An exposed valine, set in a helix beside a cysteine and a methionine, lies at the heart of this site on the CFEM domain of PGA10, a GPI-anchored hemophore from Candida albicans. The binder is an antibody Fv. All structures and shifts in binding described here are computed, not measured.

Target sequence: NAYTAYPSVAKTASINGFADKIYDQLPECAKECVKQSTSNTPCPYWDTGCLCVMPQFGGAIGDCVAKNCKGKEVDSVESLATSICSSAGVGEPYWMIPSSVSDALAKAANAA

Starting design: VH: QITLKESGPTLVKPTQTLTLTCTVSGFSLTKSGVHWIRQPPGKALEWLGVILWPGYKLYNAAFMSRLTITKDNSKNQVVLTMNNMDPVDTATYYCARGDYKSPEEFYWGQGTLVTVSS VL: DIQMTQSPSSLSASVGDRVTITCKASQDIKKILAWYQQKPGKAPKLLIYDASKRHTGVPDRFSGSGYGTDFTFTISSLQPEDIATYFCQQLRSVLSTFGQGTKLEIK

The two are predicted to dock like this:
């Protein structure tokens, strides 16, 4: 079993700690994407900062966004992800996603 | 140029606490995580844990009861502490850094052999 | 935890032979897998990342392929300096895990 050793965060989420605070601002193409399961992470599902540092979580979201969004929709999602992770105390690079997913997002962002 | 160097004792007696220091250069601990991995002689690599750039610590469940990873960003140091050492813990211990652009890549230290025996 | 099962555990081949090593993941890891070469007393050296991409300076004879759970590492024409142990590593999860290793020897 995976284990995390950092301060506990109060339970305040209904979808997950990443999605809840940005959900209403997301483009429609990304709203289902942020509902990824957190069960393959050691994070409590409400813990935003923990989810931001998990490549299996951020990667799943990024893959979904790259497939379903394009252009400025992708830019919006990345801006919102950066914002929520920064607000949770996670500095640059803000959210950890595998390089292959980052490449896919860049390609989708450049799509007309 | 990214470098990591492990330092600490090479011989530890059973039940003693091991403390290893990873000194890094060429990158900032405020932007990159540092992992600890070990390799018993002739055996597979074992991931022990990581301290991530915001300060989050993640441990392999098999070691979590006796493992602590800490860091000092200004000293460029990451410290592994492992309690209650046993002869089965004899291994080469590595620290490694993941690139924030390619978190799958590890930049490895040279490793330090720690022998646990009476 | 994602378990990595590597085969074979050891392999003996002649210079010029094609060598194939496999890793199987217990869960879907997409293509987030690395292959390393390790010589005695040395840290692992990255050869392949993202299942198929050669790291800078790695000769063309080294290649990798796979997606999901089944991955293959190939040395197209074995050279004397390729004597080493080879490992796969999954990086899908931050809790990374490694294959058991394949010790490669030259006949």
């Amino acid at each position: 079993n995976a284990y995390t050793a950092y301060p506990s965060v109060a339970k305040t989420a209904s979808i997950n700690g990443f999605a809840d605070k940005i959900y209403d601002q997301l483009p429609e193409c990304a709203k289902e994407c942020v509902k990824q399961s957190t069960s393959n992470t050691p994070c409590p599902y409400w813990d935003t900062g923990c989810l931001c540092v998990m490549p299996q979580f951020g990667g799943a979201i990024g893959d979904c966004v790259a497939k379903n969004c394009k252009g400025k929709e992708v830019d919006s999602v990345e801006s919102l992800a950066t914002s929520i992770c920064s607000s949770a105390g996670v500095g640059e690079p803000y959210w950890m996603i595998p390089s292959s997913v980052s490449d896919a997002l860049a390609k989708a962002a450049n799509a007309a | 140029q990214i470098t990591l160097k492990e330092s600490g004792p090479t011989l530890v007696k059973p039940t003693q606490t091991l403390t290893l220091t990873c000194t890094v250069s060429g990158f900032s601990l405020t932007k990159s995580g540092v992992h600890w991995i070990r390799q018993p002689p002739g055996k597979a690599l074992e991931w022990l844990g990581v301290i991530l750039w915001p300060g989050y610590k993640l441990y392999n469940a098999a070691f979590m009861s006796r493992l602590t990873i800490t860091k000092d960003n200004s000293k460029n140091q990451v410290v592994l502490t492992m309690n209650n050492m046993d002869p089965v813990d004899t291994a080469t211990y590595y620290c490694a850094r993941g690139d924030y652009k390619s978190p799958e890549e590890f930049y490895w230290g040279q490793g330090t052999l720690v022998t646990v025996s009476s | 935890d994602i378990q990595m099962t590597q085969s074979p555990s050891s392999l003996s081949a002649s210079v010029g032979d094609r060598v194939t090593i496999t890793c199987k993941a217990s869960q879907d890891i997409k293509k987030i897998l690395a292959w390393y070469q390790q010589k005695p007393g040395k840290a692992p050296k990255l050869l392949i990342y993202d299942a198929s991409k050669r790291h800078t300076g790695v000769p063309d004879r080294f290649s990798g392929s796979g997606y999901g759970t089944d991955f293959t590492f190939t040395i197209s024409s074995l050279q004397p300096e390729d004597i080493a142990t080879y490992f796969c590593q999954q990086l899908r999860s931050v809790l990374s895990t490694f294959g058991q290793g394949t010790k490669l020897e030259i006949k």

Numbering runs sequentially along each chain, not by an antibody scheme. Binder residues are labelled VH or VL, and all others belong to the target.

The valine is Val53, and CDR-H2 surrounds it with VH Leu52, VH Trp53, VH Pro54 and VH Tyr56. Nearby, VH Leu58 and VL Val94 cover Met54, while VH Lys31 forms a salt bridge with Glu92. This design is the first running best.

The first variant puts arginine in place of VH Tyr56, isoleucine in place of VH Ser102, serine in place of VH Glu104 and tyrosine in place of VL Arg92. VH Tyr56 lies against Tyr6, Gly49, Cys50 and Val53 and hydrogen-bonds to the Cys50 backbone; the others make little or no contact. The predicted affinity probably trails that of the running best. VH Arg56 pairs with Asp47 and VL Tyr92 meets Gln56, but the binder shifts, losing the Glu92 salt bridge and contacts with Pro55 and Pro98. Those losses may outweigh the gains.

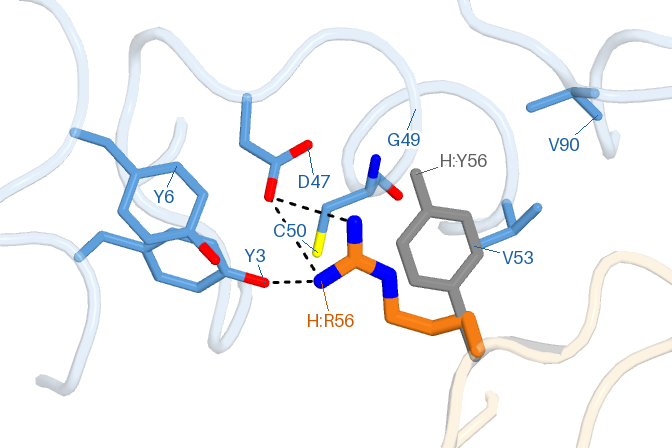
Arginine (orange) in place of VH Tyr56 (gray), with target residues including Tyr3, Asp47 and Cys50 in blue. Throughout, dashed lines are the polar contacts of just the one model drawn; a bond that most other predictions lack is treated as absent in the text.

Next come tyrosine in place of VH Trp53 and isoleucine in place of VL Asp50. The tryptophan spans Val53, Val90, Glu92, Pro93 and Met96 and hydrogen-bonds to the backbone of Gly91 and Glu92, whereas the aspartate grazes Ser99 and Ser100. Relative to the running best, the pair makes a far poorer predicted binder. The complex cannot be modeled reliably. Losing the broad indole is the likelier cause, though neither change is tested alone.

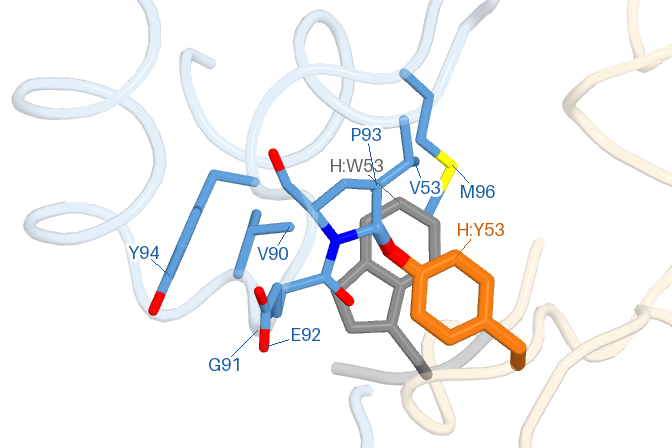
Tyrosine in place of VH Trp53, with target Val53, Val90, Glu92, Pro93 and Met96.

Another variant has arginine in place of VH Leu52, which rests on Val53, and tryptophan in place of VH Pro103, which skims Ser99. Given these changes, the model expects greatly diminished binding. No dependable placement emerges. A charge beside the nonpolar valine could be responsible, as could the added bulk in CDR-H3.

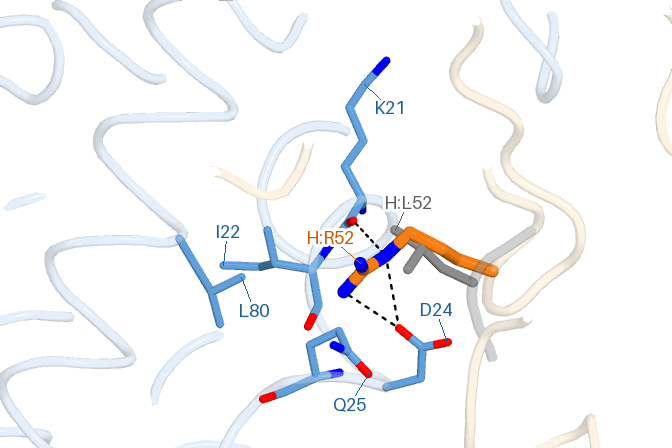
Arginine in place of VH Leu52, the old binder overlaid on the new pose, with target Lys21, Ile22, Asp24, Gln25 and Leu80.

Methionine in place of VH Tyr59, a residue that only brushes Ala2, is modeled alone and probably impairs binding. The methionine meets Thr4 and its neighbours engage the target's N-terminus, but VH Tyr56 loses its hold on Cys50, which may be a poor exchange.

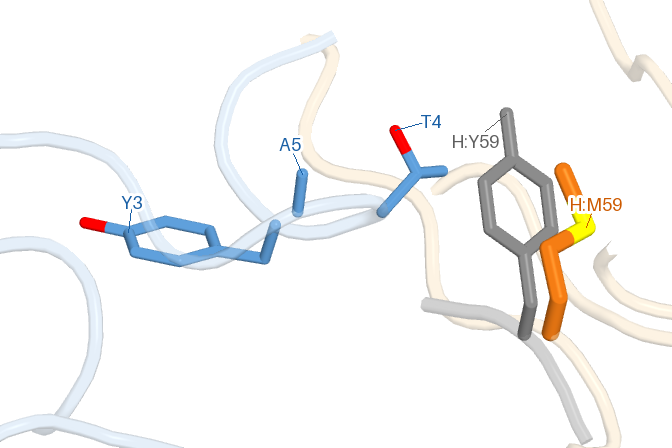
Methionine in place of VH Tyr59, with target Tyr3, Thr4 and Ala5.

Histidine in place of VH Tyr56, the ring over Cys50 and Val53, is paired with phenylalanine in place of VL Val94, which sits on Met54 and Pro55. The computed affinity falls far below that of the running best. The binder's position is too uncertain for contacts to explain the drop or assign it to either change.

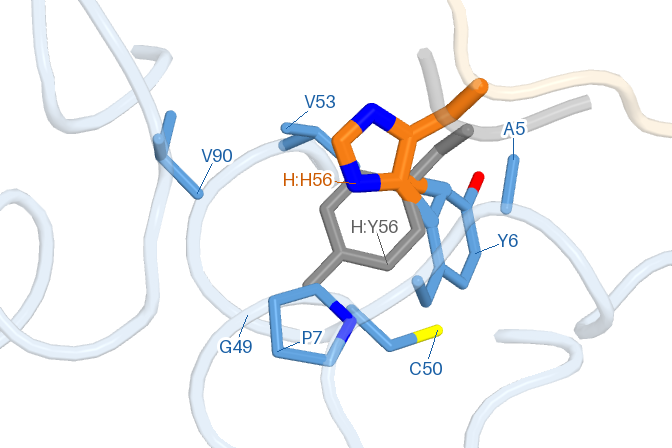
Histidine in place of VH Tyr56, with target Tyr6, Gly49, Cys50 and Val53.

The following variant puts methionine in place of both VH Tyr56 and VH Tyr59, lysine in place of VH Thr30 and threonine in place of VL Asp50. VH Tyr56 is seated on Cys50 and Val53, while the others lightly touch Ala2, Glu92 and the Ser99–Ser100 pair, respectively. The result is predicted to be a roughly equivalent binder and is not kept. VH Met56 covers Tyr3, Cys50 and Val53, and VH Met59 makes a backbone hydrogen bond with Ala2. A flexible nonpolar chain can apparently stand in for the ring over Cys50, although other new contacts may mask a cost.

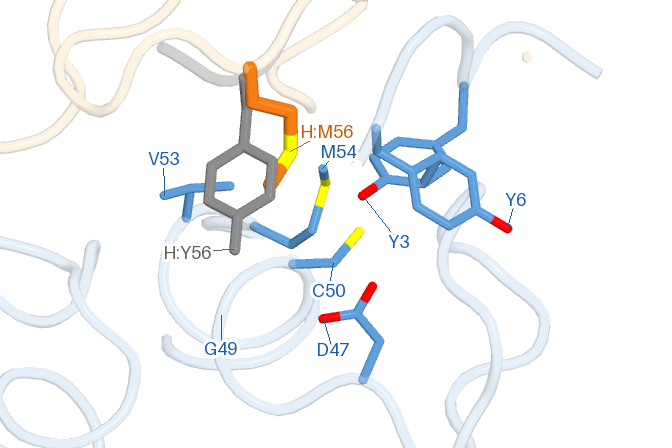
Methionine in place of VH Tyr56, with target Tyr3, Cys50 and Val53.

Within CDR-H2, one variant combines valine in place of VH Leu52, serine in place of VH Tyr56, tryptophan in place of VH Leu58 and threonine in place of VH Tyr59. Between them, the old residues cover Tyr6, Gly49, Cys50, Val53 and Met54 and graze Ala2. The model expects much weaker binding. It yields no trustworthy structure, but shrinking two side chains around Val53 plausibly leaves that patch poorly covered.

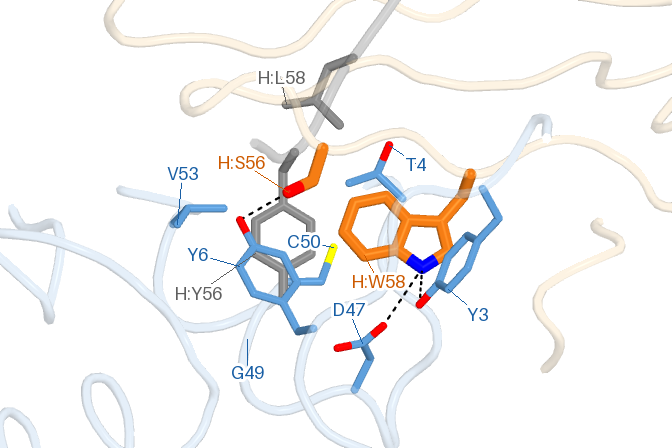
Serine in place of VH Tyr56 and tryptophan in place of VH Leu58, with target Tyr3, Tyr6, Cys50 and Val53.

Aspartate in place of VH Tyr59 is modeled with leucine in place of VH Lys101, replacing residues in glancing contact with Ala2 and Ser99. The pair appears to impair binding. VH Asp59 makes a backbone hydrogen bond with Ala2 and VH Leu101 settles on Pro55 and Met96, gains that leave the decline unexplained.

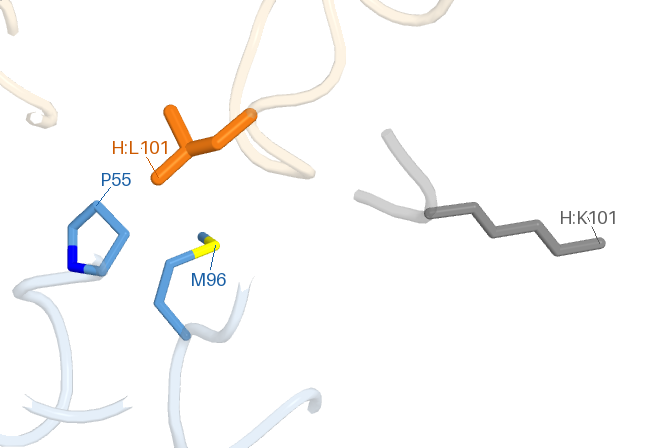
Leucine in place of VH Lys101, the old binder overlaid on the new pose, with target Pro55 and Met96.

In CDR-L3, tryptophan goes in place of VL Arg92, which hovers near Pro55, Gln56, Ala60 and Asp63. The predicted affinity exceeds that of the running best, and the change is carried forward. The indole lies across Gln56, Gly59, Ala60 and Pro98, and the backbones of VL Trp92 and VL Val94 hydrogen-bond with Gln56. Glycine and alanine leave a shallow, open face on this helix, which likely suits a broad ring better than a flexible charged chain.

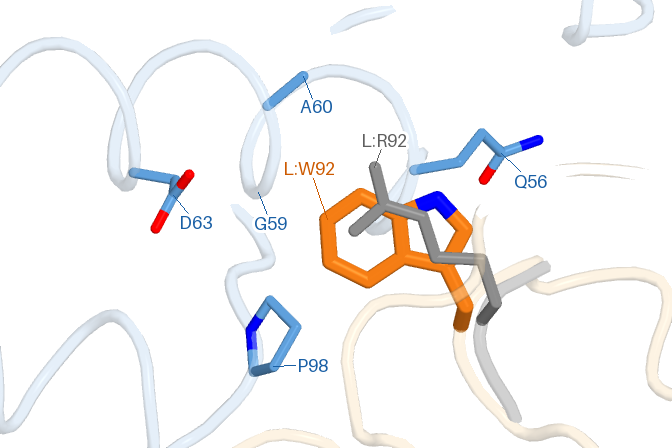
Tryptophan in place of VL Arg92, with target Gln56, Gly59, Ala60, Asp63 and Pro98.

CDR-H3 then receives isoleucine in place of VH Tyr100 and histidine in place of VH Lys101. The tyrosine now contacts Pro55, Met96 and the Ser99 backbone, and the lysine leans on Pro93. Relative to the running best, this makes a poorer predicted binder. The isoleucine keeps the same partners and the histidine adds hydrogen bonds to Trp95, Ile97 and Ser99, so the contacts offer no clear reason.

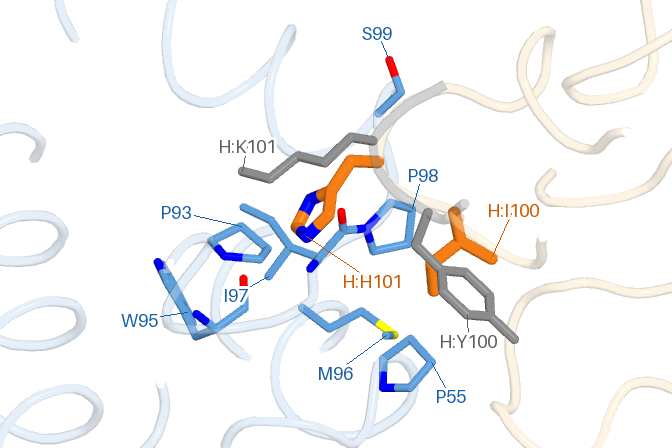
Isoleucine in place of VH Tyr100 and histidine in place of VH Lys101, with target Pro55, Pro93, Met96 and Ser99.

Phenylalanine in place of VH Leu58, which touches Pro42 and Met54, comes with asparagine in place of VL Ser93, which hydrogen-bonds to Gln56. Given both, the model expects improved binding, and both join the running best. The phenylalanine keeps the leucine's partners and extends to Cys50 and Val53, the asparagine preserves the Gln56 bond, and VL Val94 reaches Pro42. Fuller coverage of the nonpolar patch is a plausible reason, though the two changes are not separated.

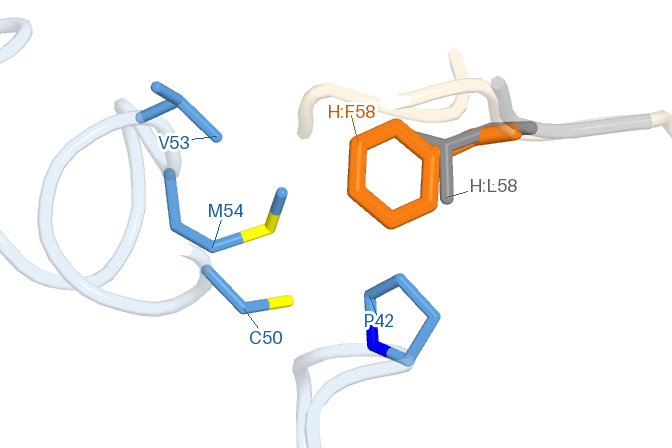
Phenylalanine in place of VH Leu58, with target Pro42, Cys50, Val53 and Met54.

Modeled next is arginine in place of both VH Lys31, the partner of Glu92, and VH Tyr56, which covers Gly49, Cys50 and Val53. Binding appears essentially unaffected, and the running best stands. VH Arg31 keeps the salt bridge, while VH Arg56 lies along Gly49 and Cys50, hydrogen-bonds to Tyr3 and pairs with Asp47. These polar contacts may repay the loss of the ring.

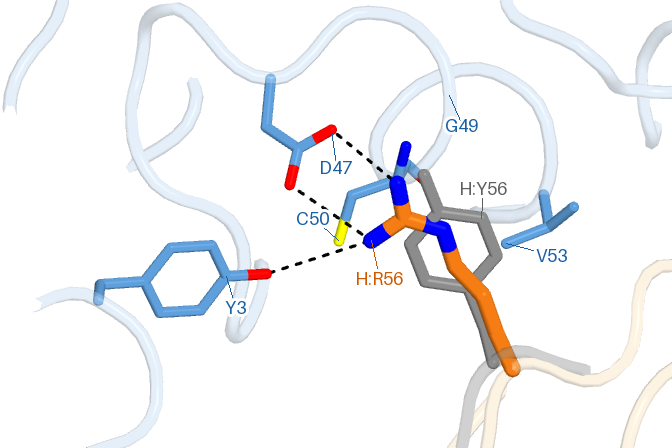
Arginine in place of VH Tyr56, with target Tyr3, Asp47, Gly49, Cys50 and Val53.

A variant spanning both chains has threonine in place of VH Asp99, alanine in place of VL Ile32, isoleucine in place of VL Val94 and leucine in place of VL Ser96. Beforehand, VH Asp99 grazes Met96, VL Ile32 rests on Pro98, VL Val94 covers Pro42, Met54 and Pro55, and VL Ser96 has no lasting contact. The computed affinity slightly exceeds that of the running best, and all four changes are kept. Of the new residues, only VL Ile94 stays against the target, touching Met54, Pro55 and now Met96. Elsewhere, VL Lys30 pairs with Asp63 and VL Asp50 hydrogen-bonds to Ser99. Either the longer nonpolar reach or these polar contacts could supply the small gain.

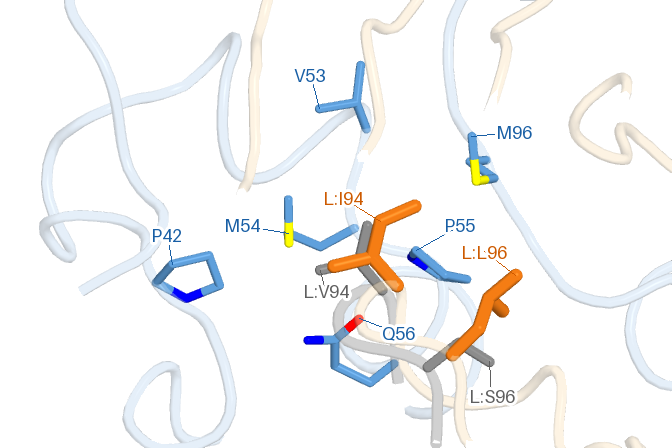
Isoleucine in place of VL Val94 and leucine in place of VL Ser96, with target Met54, Pro55, Gln56 and Met96.

Serine in place of VH Lys101 shortens a side chain that skirts Ile97, Ser99 and Ser102. It makes an about equivalent predicted binder and is not adopted. The serine hydrogen-bonds to the Ile97 backbone while the Asp63 salt bridge disappears. The lysine's charge seems to contribute little here.

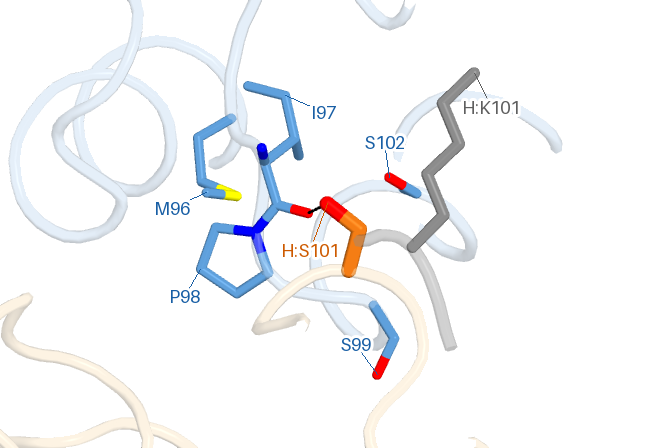
Serine in place of VH Lys101, with target Ile97, Ser99 and Ser102.

Another combination puts tryptophan in place of VH Tyr56, asparagine in place of VL Leu91, and glutamine in place of both VH Pro103 and VL Trp92. VH Tyr56 by now reaches Tyr3 and Asp47 as well as its original partners, and VL Trp92 covers the helix around Gly59. The leucine and proline merely brush Pro55 and Ser99, respectively. The model expects sharply diminished binding. VH Trp56 stays on the patch without the tyrosine's hydrogen bonds, VH Gln103 bonds to Ser99, VL Asn91 has no stable contact, and VL Gln92 scarcely reaches the helix. Disturbing two aromatic contacts at once likely explains much of the fall.

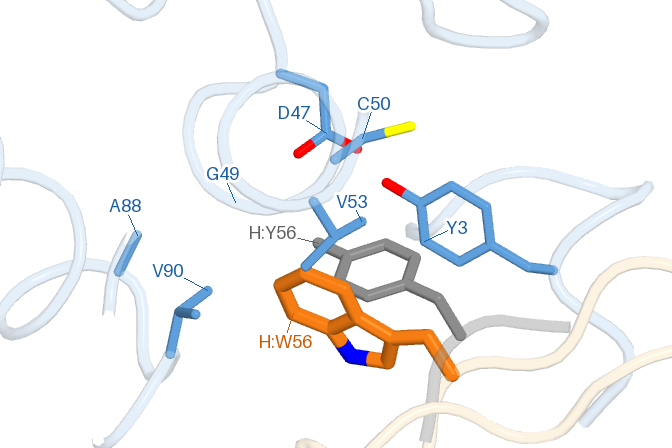
Tryptophan in place of VH Tyr56, with target Tyr3, Asp47, Cys50, Val53 and Val90.

Aspartate in place of VH Gly55, at the edge of Tyr6, is modeled with serine in place of VL Trp92, which spans Gln56, Gly59, Ala60 and Pro98. Together they appear to impair binding. The aspartate lies against Tyr6, and the serine retains the backbone hydrogen bond with Gln56 but none of the indole's packing. This fits a need for a large ring there, although the aspartate may share the blame.

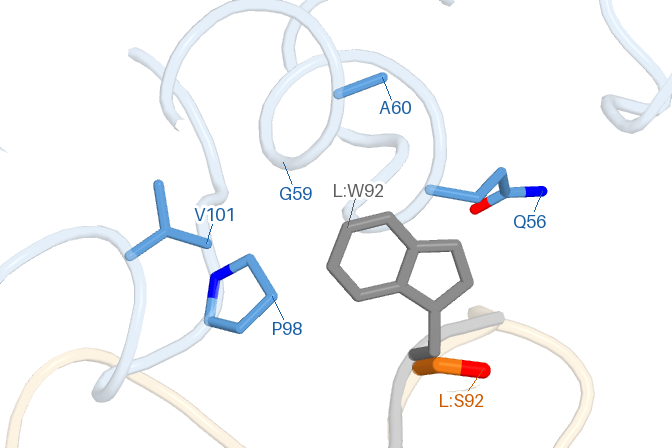
Serine in place of VL Trp92, with target Gln56, Gly59, Ala60 and Pro98.

Arginine in place of VH Lys31, opposite Glu92, is also tried alone. The predicted affinity about equals that of the running best, so the lysine stays. The salt bridge persists, suggesting that either positive side chain serves. By inference, the VH Arg56 that accompanies this change in the earlier pair is also close to neutral.

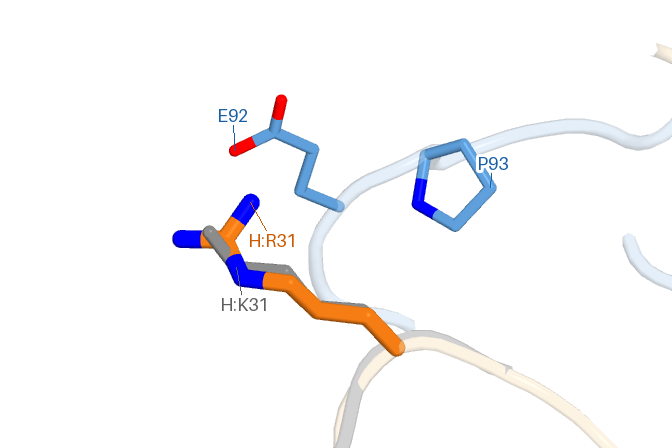
Arginine in place of VH Lys31, with target Glu92 and Pro93.

Aspartate in place of VH Thr99, which has no lasting target contact, restores the starting residue. Given this change, the model expects essentially unaltered binding, and the threonine remains. The aspartate only grazes Met96. The slight gain from the variant that introduces the threonine therefore probably comes from its VL changes.

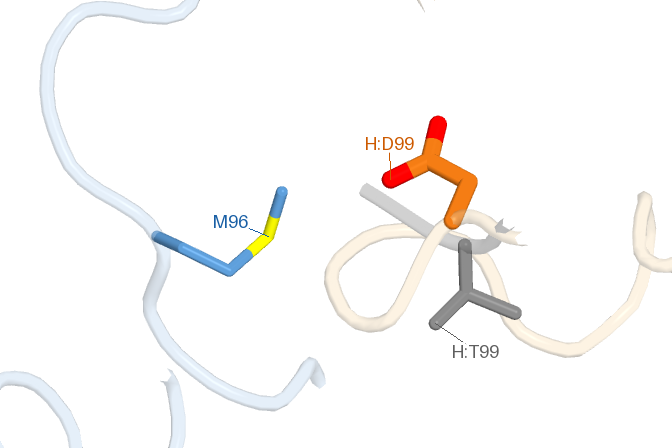
Aspartate in place of VH Thr99, with target Met96.

The best design overall carries VH Phe58, VH Thr99, VL Ala32, VL Trp92, VL Asn93, VL Ile94 and VL Leu96. It is predicted to bind far better than the start, and its interface is modeled with confidence.

Final design: VH: QITLKESGPTLVKPTQTLTLTCTVSGFSLTKSGVHWIRQPPGKALEWLGVILWPGYKFYNAAFMSRLTITKDNSKNQVVLTMNNMDPVDTATYYCARGTYKSPEEFYWGQGTLVTVSS VL: DIQMTQSPSSLSASVGDRVTITCKASQDIKKALAWYQQKPGKAPKLLIYDASKRHTGVPDRFSGSGYGTDFTFTISSLQPEDIATYFCQQLWNILLTFGQGTKLEIK

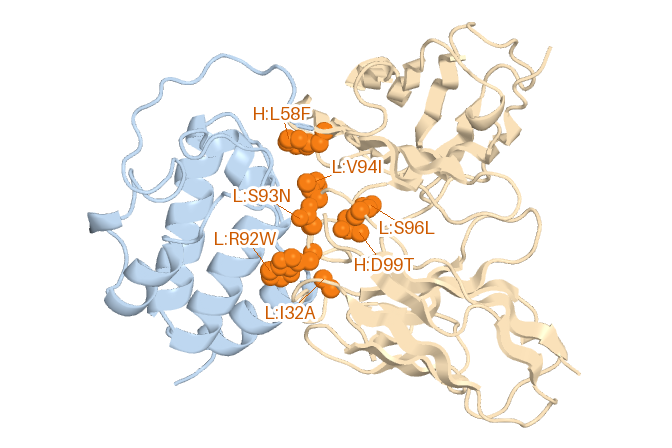
The whole final complex, with the target pale blue, the binder pale orange and side chains that differ from the start as orange spheres.

The predictions favor a binder that covers the nonpolar surface around Val53, Met54, Pro55 and Met96. CDR-H2 does much of this, with VH Leu52 and VH Pro54 against the valine, VH Trp53 along the loop from Val90 to Met96, and VH Phe58 over Pro42 and Met54. VH Tyr56 combines packing with hydrogen bonds, though arginine, and methionine amid other changes, appear tolerated there. In CDR-L3, the best-supported single choice is VL Trp92 on the open helix face at Gly59 and Ala60, accompanied by a branched nonpolar residue at VL position 94. At the rim, the favored design sets positive side chains against acidic ones: lysine or arginine at VH position 31 for Glu92, VL Lys30 for Asp63 and VL Lys53 for Asp103.

The predictions disfavor variants that replace VH Trp53, put a smaller polar residue in place of VL Trp92, introduce a charge at VH position 52, or carry histidine, serine or tryptophan at VH position 56, although each of these warnings rests on combined changes. Extra contacts made by altering VH Tyr59 or VH Lys101 bring no predicted gain in binding.